# A nanobody against the helical flank of adenylyl-sulfate kinase

The nanobody covered a patch of a Planctomycetia adenylyl-sulfate kinase where the end of an early helix lies beside the C-terminal helix, along with the N-terminus and a nearby loop. The patch offered small and aliphatic side chains, exposed backbone and some charged residues.

Target sequence: MLIAMAGLPGSGKSTLASRLAEALGGVVLSKDVVRAALFAPSVLDYSAAQDEIAMSAVYRAADYILRADPGRAVFLDGRTFSKPGQLDAPIALAASLNQPLQVIECACSDTLACARLEADHRAGTHPAGNRTPEMYAGVRAAAVPLTVPRLTLDTGALSLEDCVSRALAYLSRH

Starting nanobody: QVQLVESGGGLVQPGRSLRLSCAASGYSGSFSYMAWYRQAPGKQRELVASISVKGFTYYADSVKGRFTISRDNGKNTVYLQMNSLKPEDTAVYYCNVGIRVYWGQGTQVTVSS

Predicted complex (target, then binder):
């Protein structure tokens, strides 16, 4: 099963993806982790080109995992999927595997998202060092609504356990 | 080929217990995910309980506190202990291994006076 984790930076999608992977015996393929591993600090620039290289590796790994084990849950994390065409590659990948693409969208207020980003930045706990309110504002301004079938979770209103329960129920049906 | 053998269904009175078993074969290693689903007449198949290879469990609200899922990774076998059975638990129970990929033929559970 291929699951795209959608949502703006600071929406809680990485935390939810990790909990769902634990619950399902699945794996998380994180763009931000892959980018940090491929590009040493002296060459890391967070460009669109580095983003595409990291996502290319994520999609190739997902293909390998799901051809070897079709019953595995594979979470695609670290891309917002908020720009036109960003779901085209995961849709095509799922079709090539003869599997549905599942989409889980995490949403919260801009205030909460920025607060989460600032806390992560101060603690140095996120693999991406550019996660700032300024980066969030740019991503938010460029975002377009998703039009595909999906589960949308308000991570500001729901507890993590409620989000996990709703996501597990959704994935059991789709 | 993956094969699933379910057992332990039957007819019981309300308040009684049943234990379902499902043995999976034809796969090297342990399945990452094992689950029980059920389908009552005229209803959609619903997830009852699931368990990961590391023992993380999930239960539907309707069965919490009454049902216990467990697994034996050495035998690739999943169990459902169903206590305090109610007429509403009447359904065909399906074993699932691999997320919605491999299914048993189902075992009937009927809870009736």
């Amino acid at each position: 099963m291929l699951i795209a984790m959608a949502g703006l930076p600071g929406s809680g999608k990485s935390t939810l993806a990790s909990r769902l992977a634990e619950a399902l015996g699945g794996v998380v393929l994180s763009k931000d982790v892959v980018r940090a591993a491929l590009f040493a600090p002296s060459v890391l620039d967070y460009s669109a080109a580095q983003d595409e290289i990291a996502m290319s590796a994520v999609y190739r790994a997902a293909d390998y995992i799901l051809r070897a084990d079709p019953g595995r849950a594979v979470f695609l994390d670290g891309r917002t999927f908020s720009k036109p065409g960003q779901l085209d590659a995961p849709i095509a990948l799922a079709a090539s595997l003869n599997q549905p693409l599942q989409v889980i969208e995490c949403a919260c207020s801009d205030t909460l998202a920025c607060a989460r980003l600032e806390a992560d930045h101060r603690a140095g706990t996120h693999p991406a060092g550019n996660r700032t309110p300024e980066m969030y504002a740019g991503v938010r301004a460029a975002a377009v609504p998703l039009t595909v079938p999906r589960l949308t979770l308000d991570t500001g209103a729901l507890s993590l356990e409620d989000c996990v329960s709703r996501a597990l129920a959704y994935l059991s049906r789709h | 080929q993956v094969q699933l053998v379910e057992s332990g269904g039957g007819l019981v009175q309300p308040g009684r217990s049943l234990r379902l078993s499902c043995a999976a074969s034809g796969y090297s290693g342990s399945f990452s995910y094992m689950a029980w689903y059920r389908q009552a007449p005229g209803k959609q198949r619903e997830l009852v309980a699931s368990i990961s290879v590391k023992g993380f469990t999930y239960y539907a609200d309707s069965v919490k506190g009454r049902f216990t899922i467990s697994r034996d990774n050495g035998k690739n076998t999943v169990y459902l202990q169903m206590n305090s059975l109610k007429p509403e638990d009447t359904a065909v129970y399906y074993c699932n291994v691999g997320i919605r990929v491999y299914w048993g033929q189902g075992t009937q559970v009927t809870v009736s006076s």

All structures and binding effects here came from computation, not measurement. Positions are numbered sequentially along each chain, without an antibody numbering scheme.

At the start, the binder's CDR1 rested on target L24, G25 and R72, and CDR2 covered E22, A23, S165 and L168. CDR3 lay over M1, L24 and the P70 to A73 stretch and reached the C-terminus, where the framework also made contact. Each candidate carried binder mutations and was compared with the working design, the best one up to that point.

## CDR2 and neighbouring loops

S to D at position 52 was predicted to make the nanobody bind far less strongly than the starting design. The binder's serine had hydrogen-bonded to the backbone of target E22, whereas the candidate could not be placed reliably. Aspartate cannot normally donate a hydrogen bond, and it would bring negative charge near a glutamate.

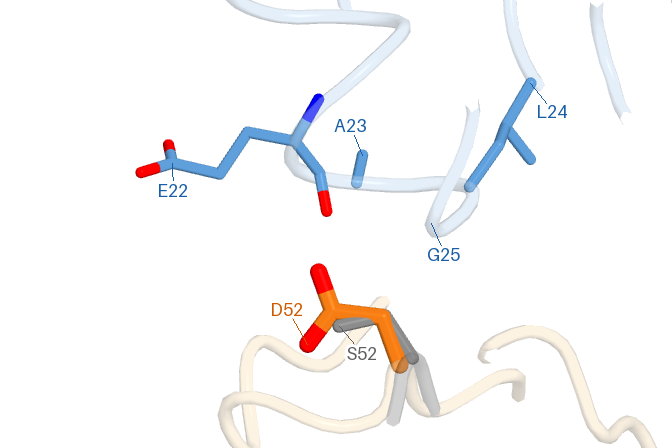
S to D at position 52, overlaid on the earlier pose near target E22, A23, L24 and G25, with the old side chain gray, the new one orange and target residues blue. Throughout, dashed lines are the polar contacts of just the one model drawn; some don't hold up in repeat predictions, and the text doesn't count them.

Against the working design, S to T at position 30, F to V at 56 and Y to F at 58 together won on predicted binding. Position 30 had no steady contact either way. V56 kept target A23 but gave up E22, F58 kept S165 and L168, and binder R100 lost its packing against R173. Phenylalanine plausibly suited the nonpolar L168, but the contacts did not explain the gain or single out a mutation. All three were carried forward.

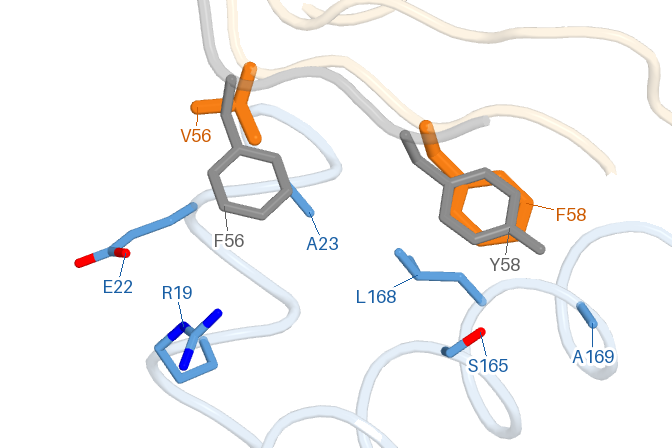
Y to F at position 58 and F to V at 56, with target E22, A23, S165, L168 and A169.

S to R at position 52 greatly underperformed the new working design in modelled binding. The serine had by then only grazed target E22 through G25. Arginine lay against L24 and hydrogen-bonded to the G71 backbone, but in a different binding pose, suggesting that the original arrangement had no room for it.

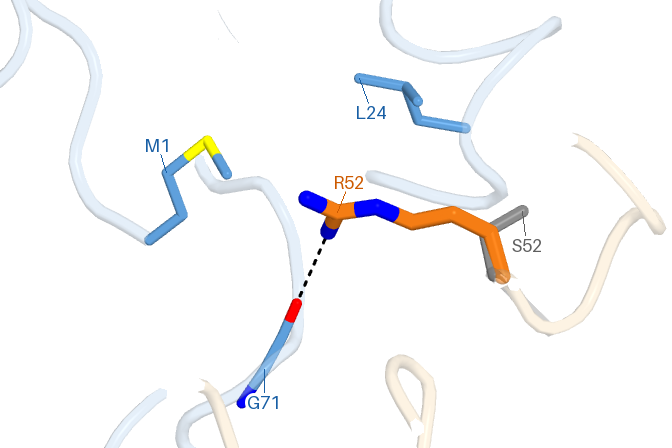
S to R at position 52, with the old binder overlaid on the new pose beside target M1, L24 and G71.

Given Y to E at position 33, S to P at 52 and F to L at 58, the candidate was expected to fall far short of the working design. No dependable complex emerged. The mutations removed aromatic rings from target L24 and from S165 and L168, and put proline into CDR2; any of these could have been responsible.

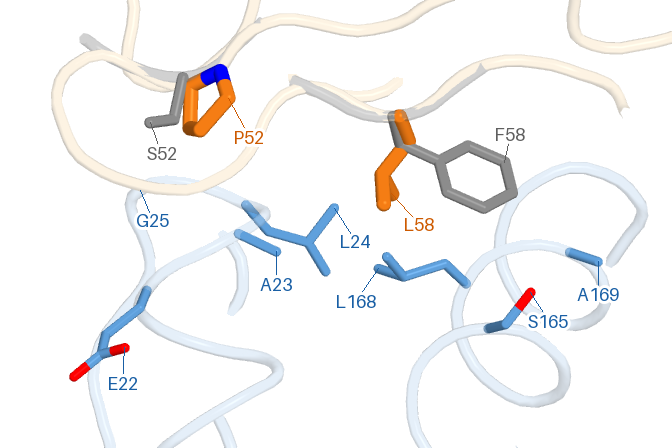
F to L at position 58 and S to P at 52, overlaid on the earlier pose near target E22 through G25, S165 and L168.

Y to K at position 33, V to S at 56 and F to W at 58 were predicted to weaken binding sharply. The pose was again unresolved. Charge beside target L24, a polar group beside A23 and a larger ring over L168 were all plausible liabilities, but their effects could not be separated.

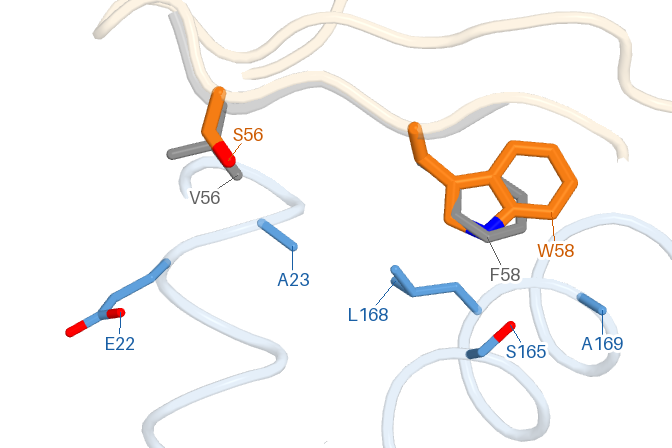
F to W at position 58 and V to S at 56, overlaid on the earlier pose near target E22, A23, S165 and L168.

## Around target L24 and E22

Y to W at position 33 lost heavily to the working design on computed binding. Tryptophan still contacted target L24, and binder S32 gained R72. Binder R100, however, left H174 for M1 and the L171 backbone. The larger ring may have displaced its neighbours, so keeping an aromatic contact was apparently not enough.

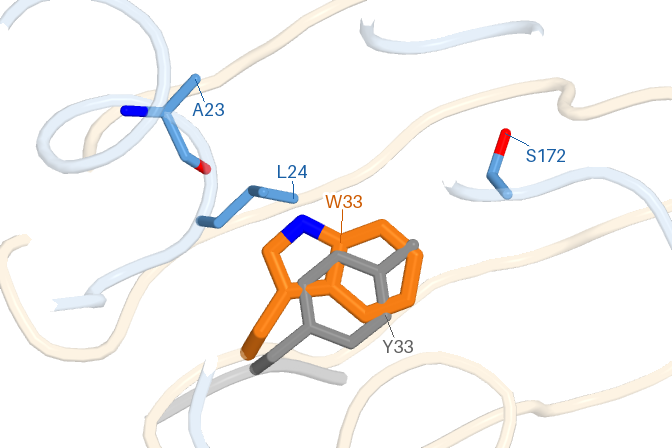
Y to W at position 33, with target A23, L24 and S172.

The combination of S to R at position 52, I to F at 99 and Y to R at 102 stood far below the working design in predicted binding. No trustworthy pose was found. Binder I99 had nestled among target M1, L24 and A73, while Y102 had only brushed P70. Arginine at 52 had already fared badly alone, so little could be inferred about the other two mutations.

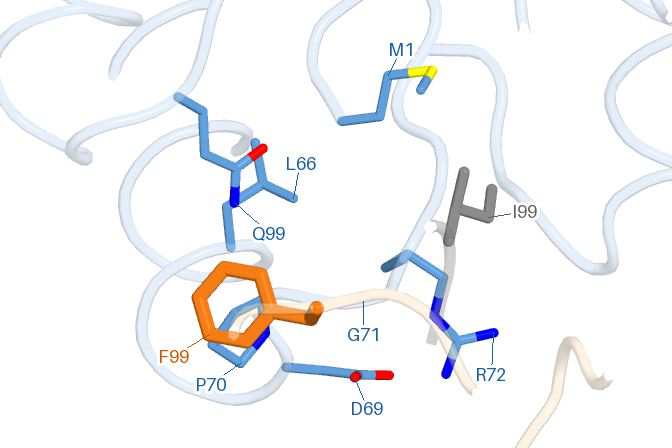
I to F at position 99, overlaid on the earlier pose near target M1 and D69 through R72.

With K to N at position 54, the candidate was expected to surpass the working design in binding. Lysine had made no steady contact, whereas asparagine hydrogen-bonded to the backbone of target E22. Binder S52 also settled against A23 and L24, and S32 against R72. A short amide seemed well suited to exposed backbone near a helix end, and the mutation was kept.

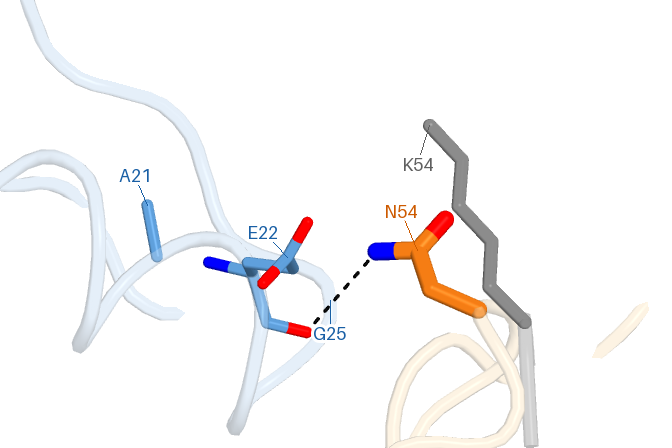
K to N at position 54, with target A21, E22 and G25.

S to L at position 52, V to R at 56 and G to Y at 98 were predicted to leave the nanobody a much weaker binder. The candidate had no reliable placement. In the working design, S52 hydrogen-bonded to the target's E22 backbone, V56 covered E22 and A23, and G98 skimmed G71. Every replacement was larger, making crowding a possible cause.

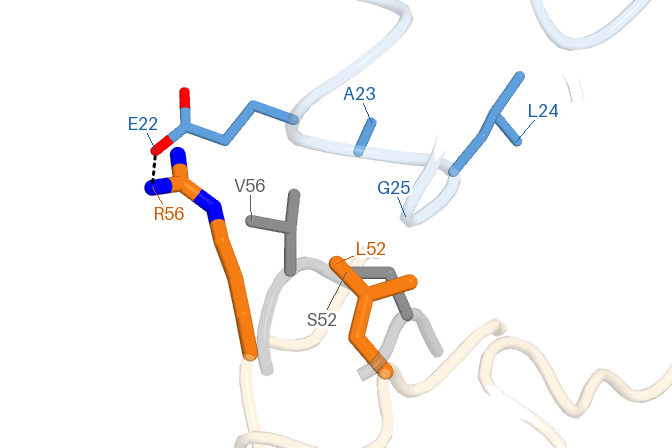
S to L at position 52 and V to R at 56, with target E22, A23, L24 and G25.

## CDR3, CDR1 and the target's loop and termini

V to S at position 53, G to V at 98 and I to P at 99 together lost by a wide margin on modelled binding. The pose became uncertain. Binder V53 and G98 had only glancing contacts, but I99 had shared a backbone hydrogen bond with target G71. Proline lacks a backbone NH and might have disrupted that pairing, though it was not tried alone.

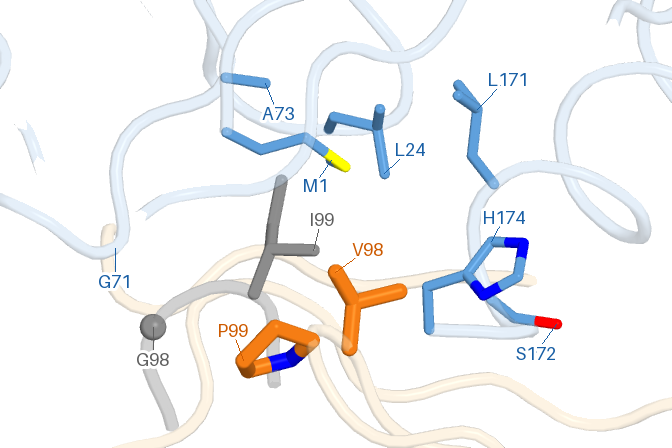
I to P at position 99 and G to V at 98, with target M1, L24, G71 and A73.

R to N at position 100 badly underperformed the working design in computed binding. Arginine had stretched along target S172, R173 and H174, hydrogen-bonding to the H174 backbone. Asparagine kept S172 and bonded to the L171 backbone instead. Binder Y37 and L47 lost S172, and S52 lost A23, suggesting that the long side chain had helped seat the wider interface.

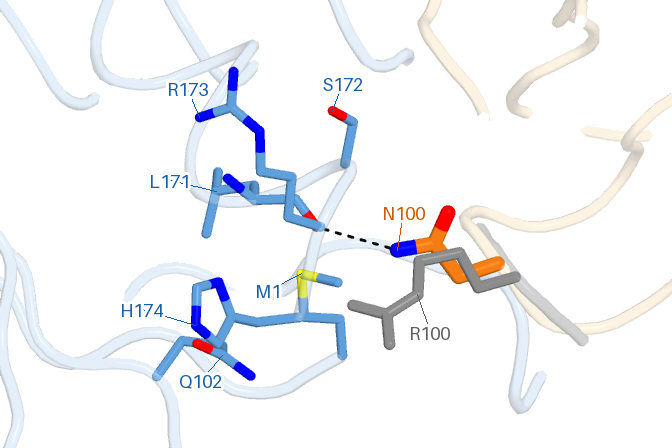
R to N at position 100, with target L171, S172, R173 and H174.

Given S to P at position 32, predicted binding rose above that of the working design. Proline touched target G25 and R72, just as serine had. The new contacts came from binder Y27, which now lay against D69 and hydrogen-bonded to it. Proline may have stiffened CDR1 in a shape that presented this tyrosine. It joined the working design.

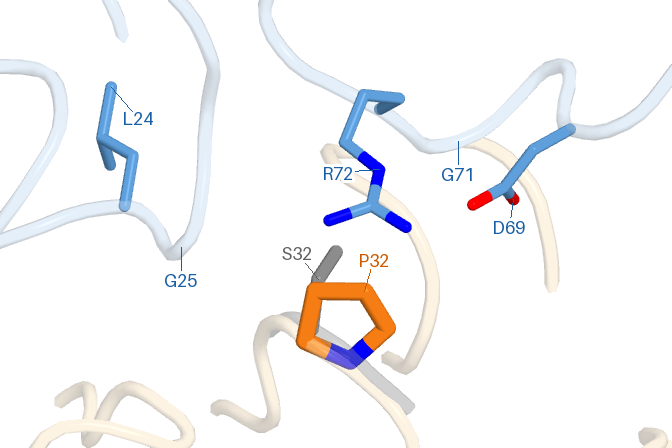
S to P at position 32, with target G25, D69, G71 and R72.

F to V at position 58, G to H at 98 and I to N at 99 were predicted to reduce binding greatly. Histidine contacted target G71 and hydrogen-bonded to D69. Asparagine retained M1 and bonded to the G71 backbone but lost L24 and A73, while valine kept L168 without S165 or A169. Binder S52 also lost L24, and V101 lost P70. The added polar contact apparently could not repay the lost packing.

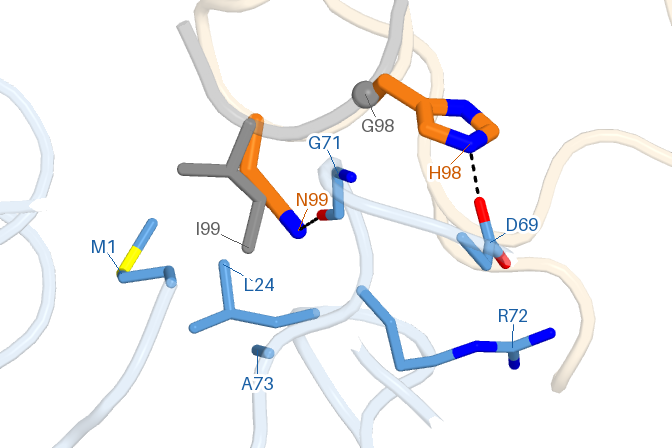
I to N at position 99 and G to H at 98, with target M1, L24, D69, G71 and A73.

Against the working design, Y to N at position 27, Y to K at 33 and F to Y at 58 lost heavily on predicted binding. No credible pose remained. Tyrosine at 58 had been compatible with the starting pose, which cast more suspicion on removing the rings that met target D69 and L24.

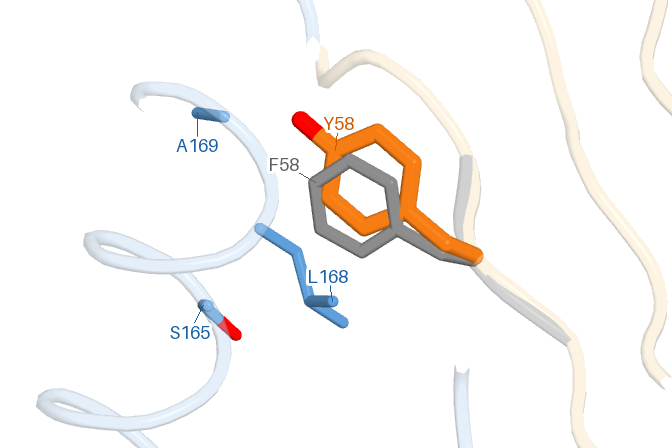
F to Y at position 58, overlaid on the earlier pose near target S165, L168 and A169.

G to R at position 98 placed the candidate far behind the working design in modelled binding. Glycine had only skimmed target G71, yet with arginine the complex could not be modelled reliably. The site may have needed glycine's small size or backbone freedom, consistent with the poor showing of the combinations containing tyrosine, valine or histidine there.

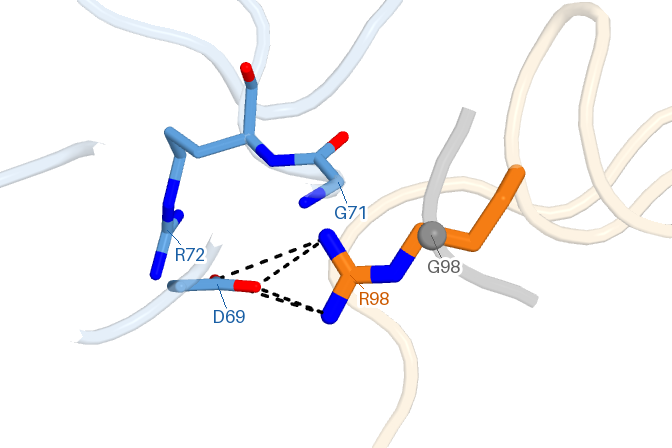
G to R at position 98, with target D69, G71 and R72.

With I to Y at position 99, the candidate was expected to bind far more weakly than the working design. Tyrosine kept target M1, L24 and the G71 backbone bond, traded A73 for L171, and hydrogen-bonded to the backbone of L171 and S172. The contacts alone did not explain the drop; the branched aliphatic side chain may simply have fitted better.

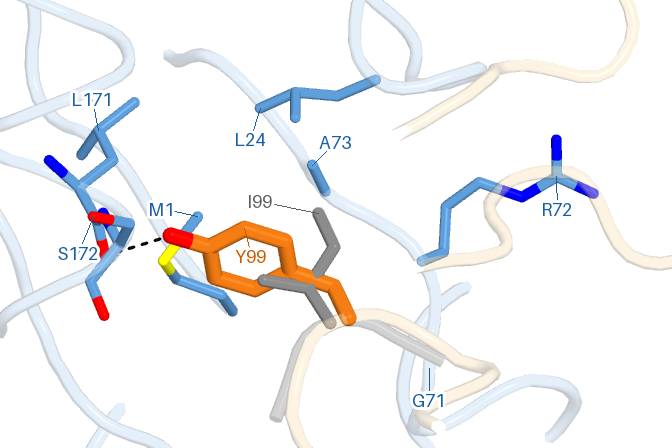
I to Y at position 99, with target M1, L24, G71, A73, L171 and S172.

## CDR2 over target E22 and A23

V to A at position 56 was predicted to make binding much weaker. Alanine kept target E22 but no longer reached A23. Although binder Y37 gained packing against S172, N54 lost its E22 hydrogen bond, F58 lost A169 and V101 lost P70. Valine's bulk probably helped hold CDR2 in position.

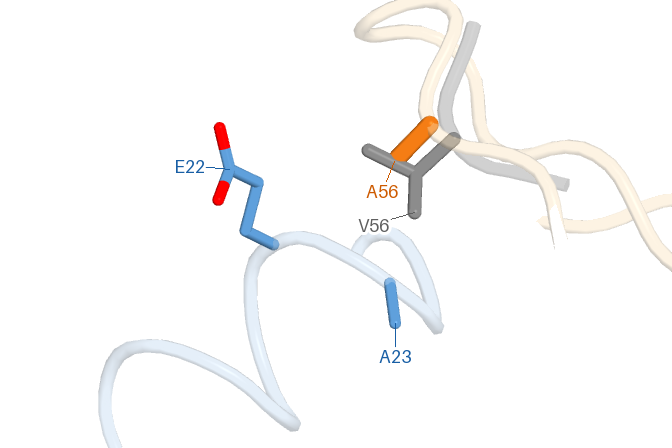
V to A at position 56, with target E22 and A23.

S to G at position 52 lost by a large margin on computed binding. Serine had hydrogen-bonded to the target's E22 backbone and rested against A23 and L24; glycine only brushed A23. Binder N54 again lost its E22 bond, and F58 lost A169. Alongside the other replacements here, this suggested a need for both serine's compact size and its hydroxyl.

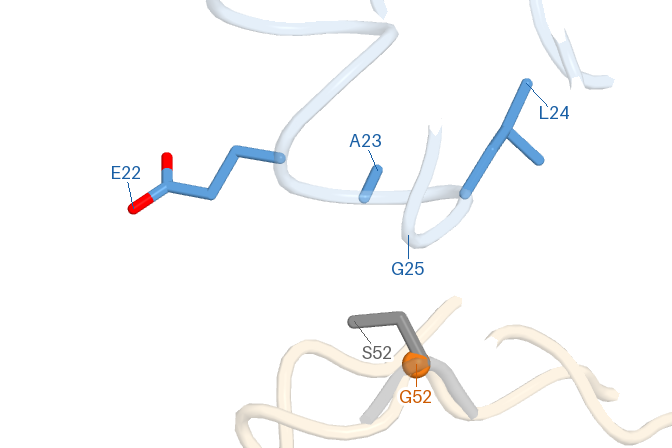
S to G at position 52, with target E22, A23, L24 and G25.

## The resulting design

The best design overall carried S to T at position 30, S to P at 32, K to N at 54, F to V at 56 and Y to F at 58. It was predicted to bind far better than the start, with a confidently modelled interface.

Final sequence: QVQLVESGGGLVQPGRSLRLSCAASGYSGTFPYMAWYRQAPGKQRELVASISVNGVTFYADSVKGRFTISRDNGKNTVYLQMNSLKPEDTAVYYCNVGIRVYWGQGTQVTVSS

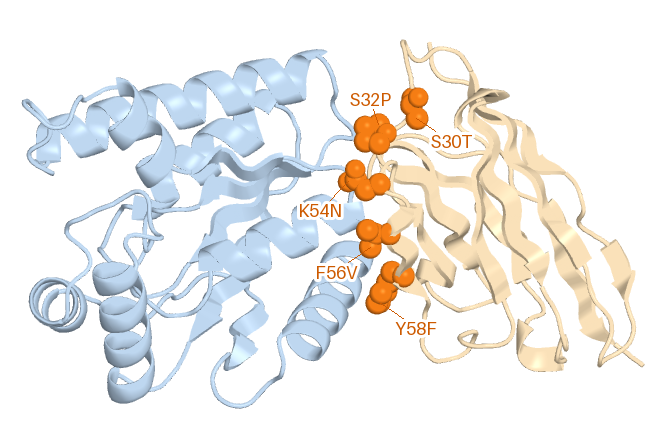
The whole final complex, with the target pale blue, the binder pale orange and side chains that differ from the start as orange spheres.

## What this surface favored

The predictions favored small, neutral hydrogen-bonding side chains, binder S52 and N54, against the target's E22 backbone. They favored closely fitted packing around these: V56 over A23, Y33 over L24, and I99 among M1, L24 and A73, with its backbone paired to G71. F58 over S165, L168 and A169 also belonged to the favored set, though it was never assessed alone.

At the edges, the models preferred P32 in CDR1, with Y27 reaching target D69, and the long R100 near the C-terminus, where framework Y37 and L47 also met S172. They argued against replacing S52 or G98, enlarging the side chains at 33 or 99, and shortening those at 56 or 100. New hydrogen bonds helped predicted binding only when the surrounding fit was preserved.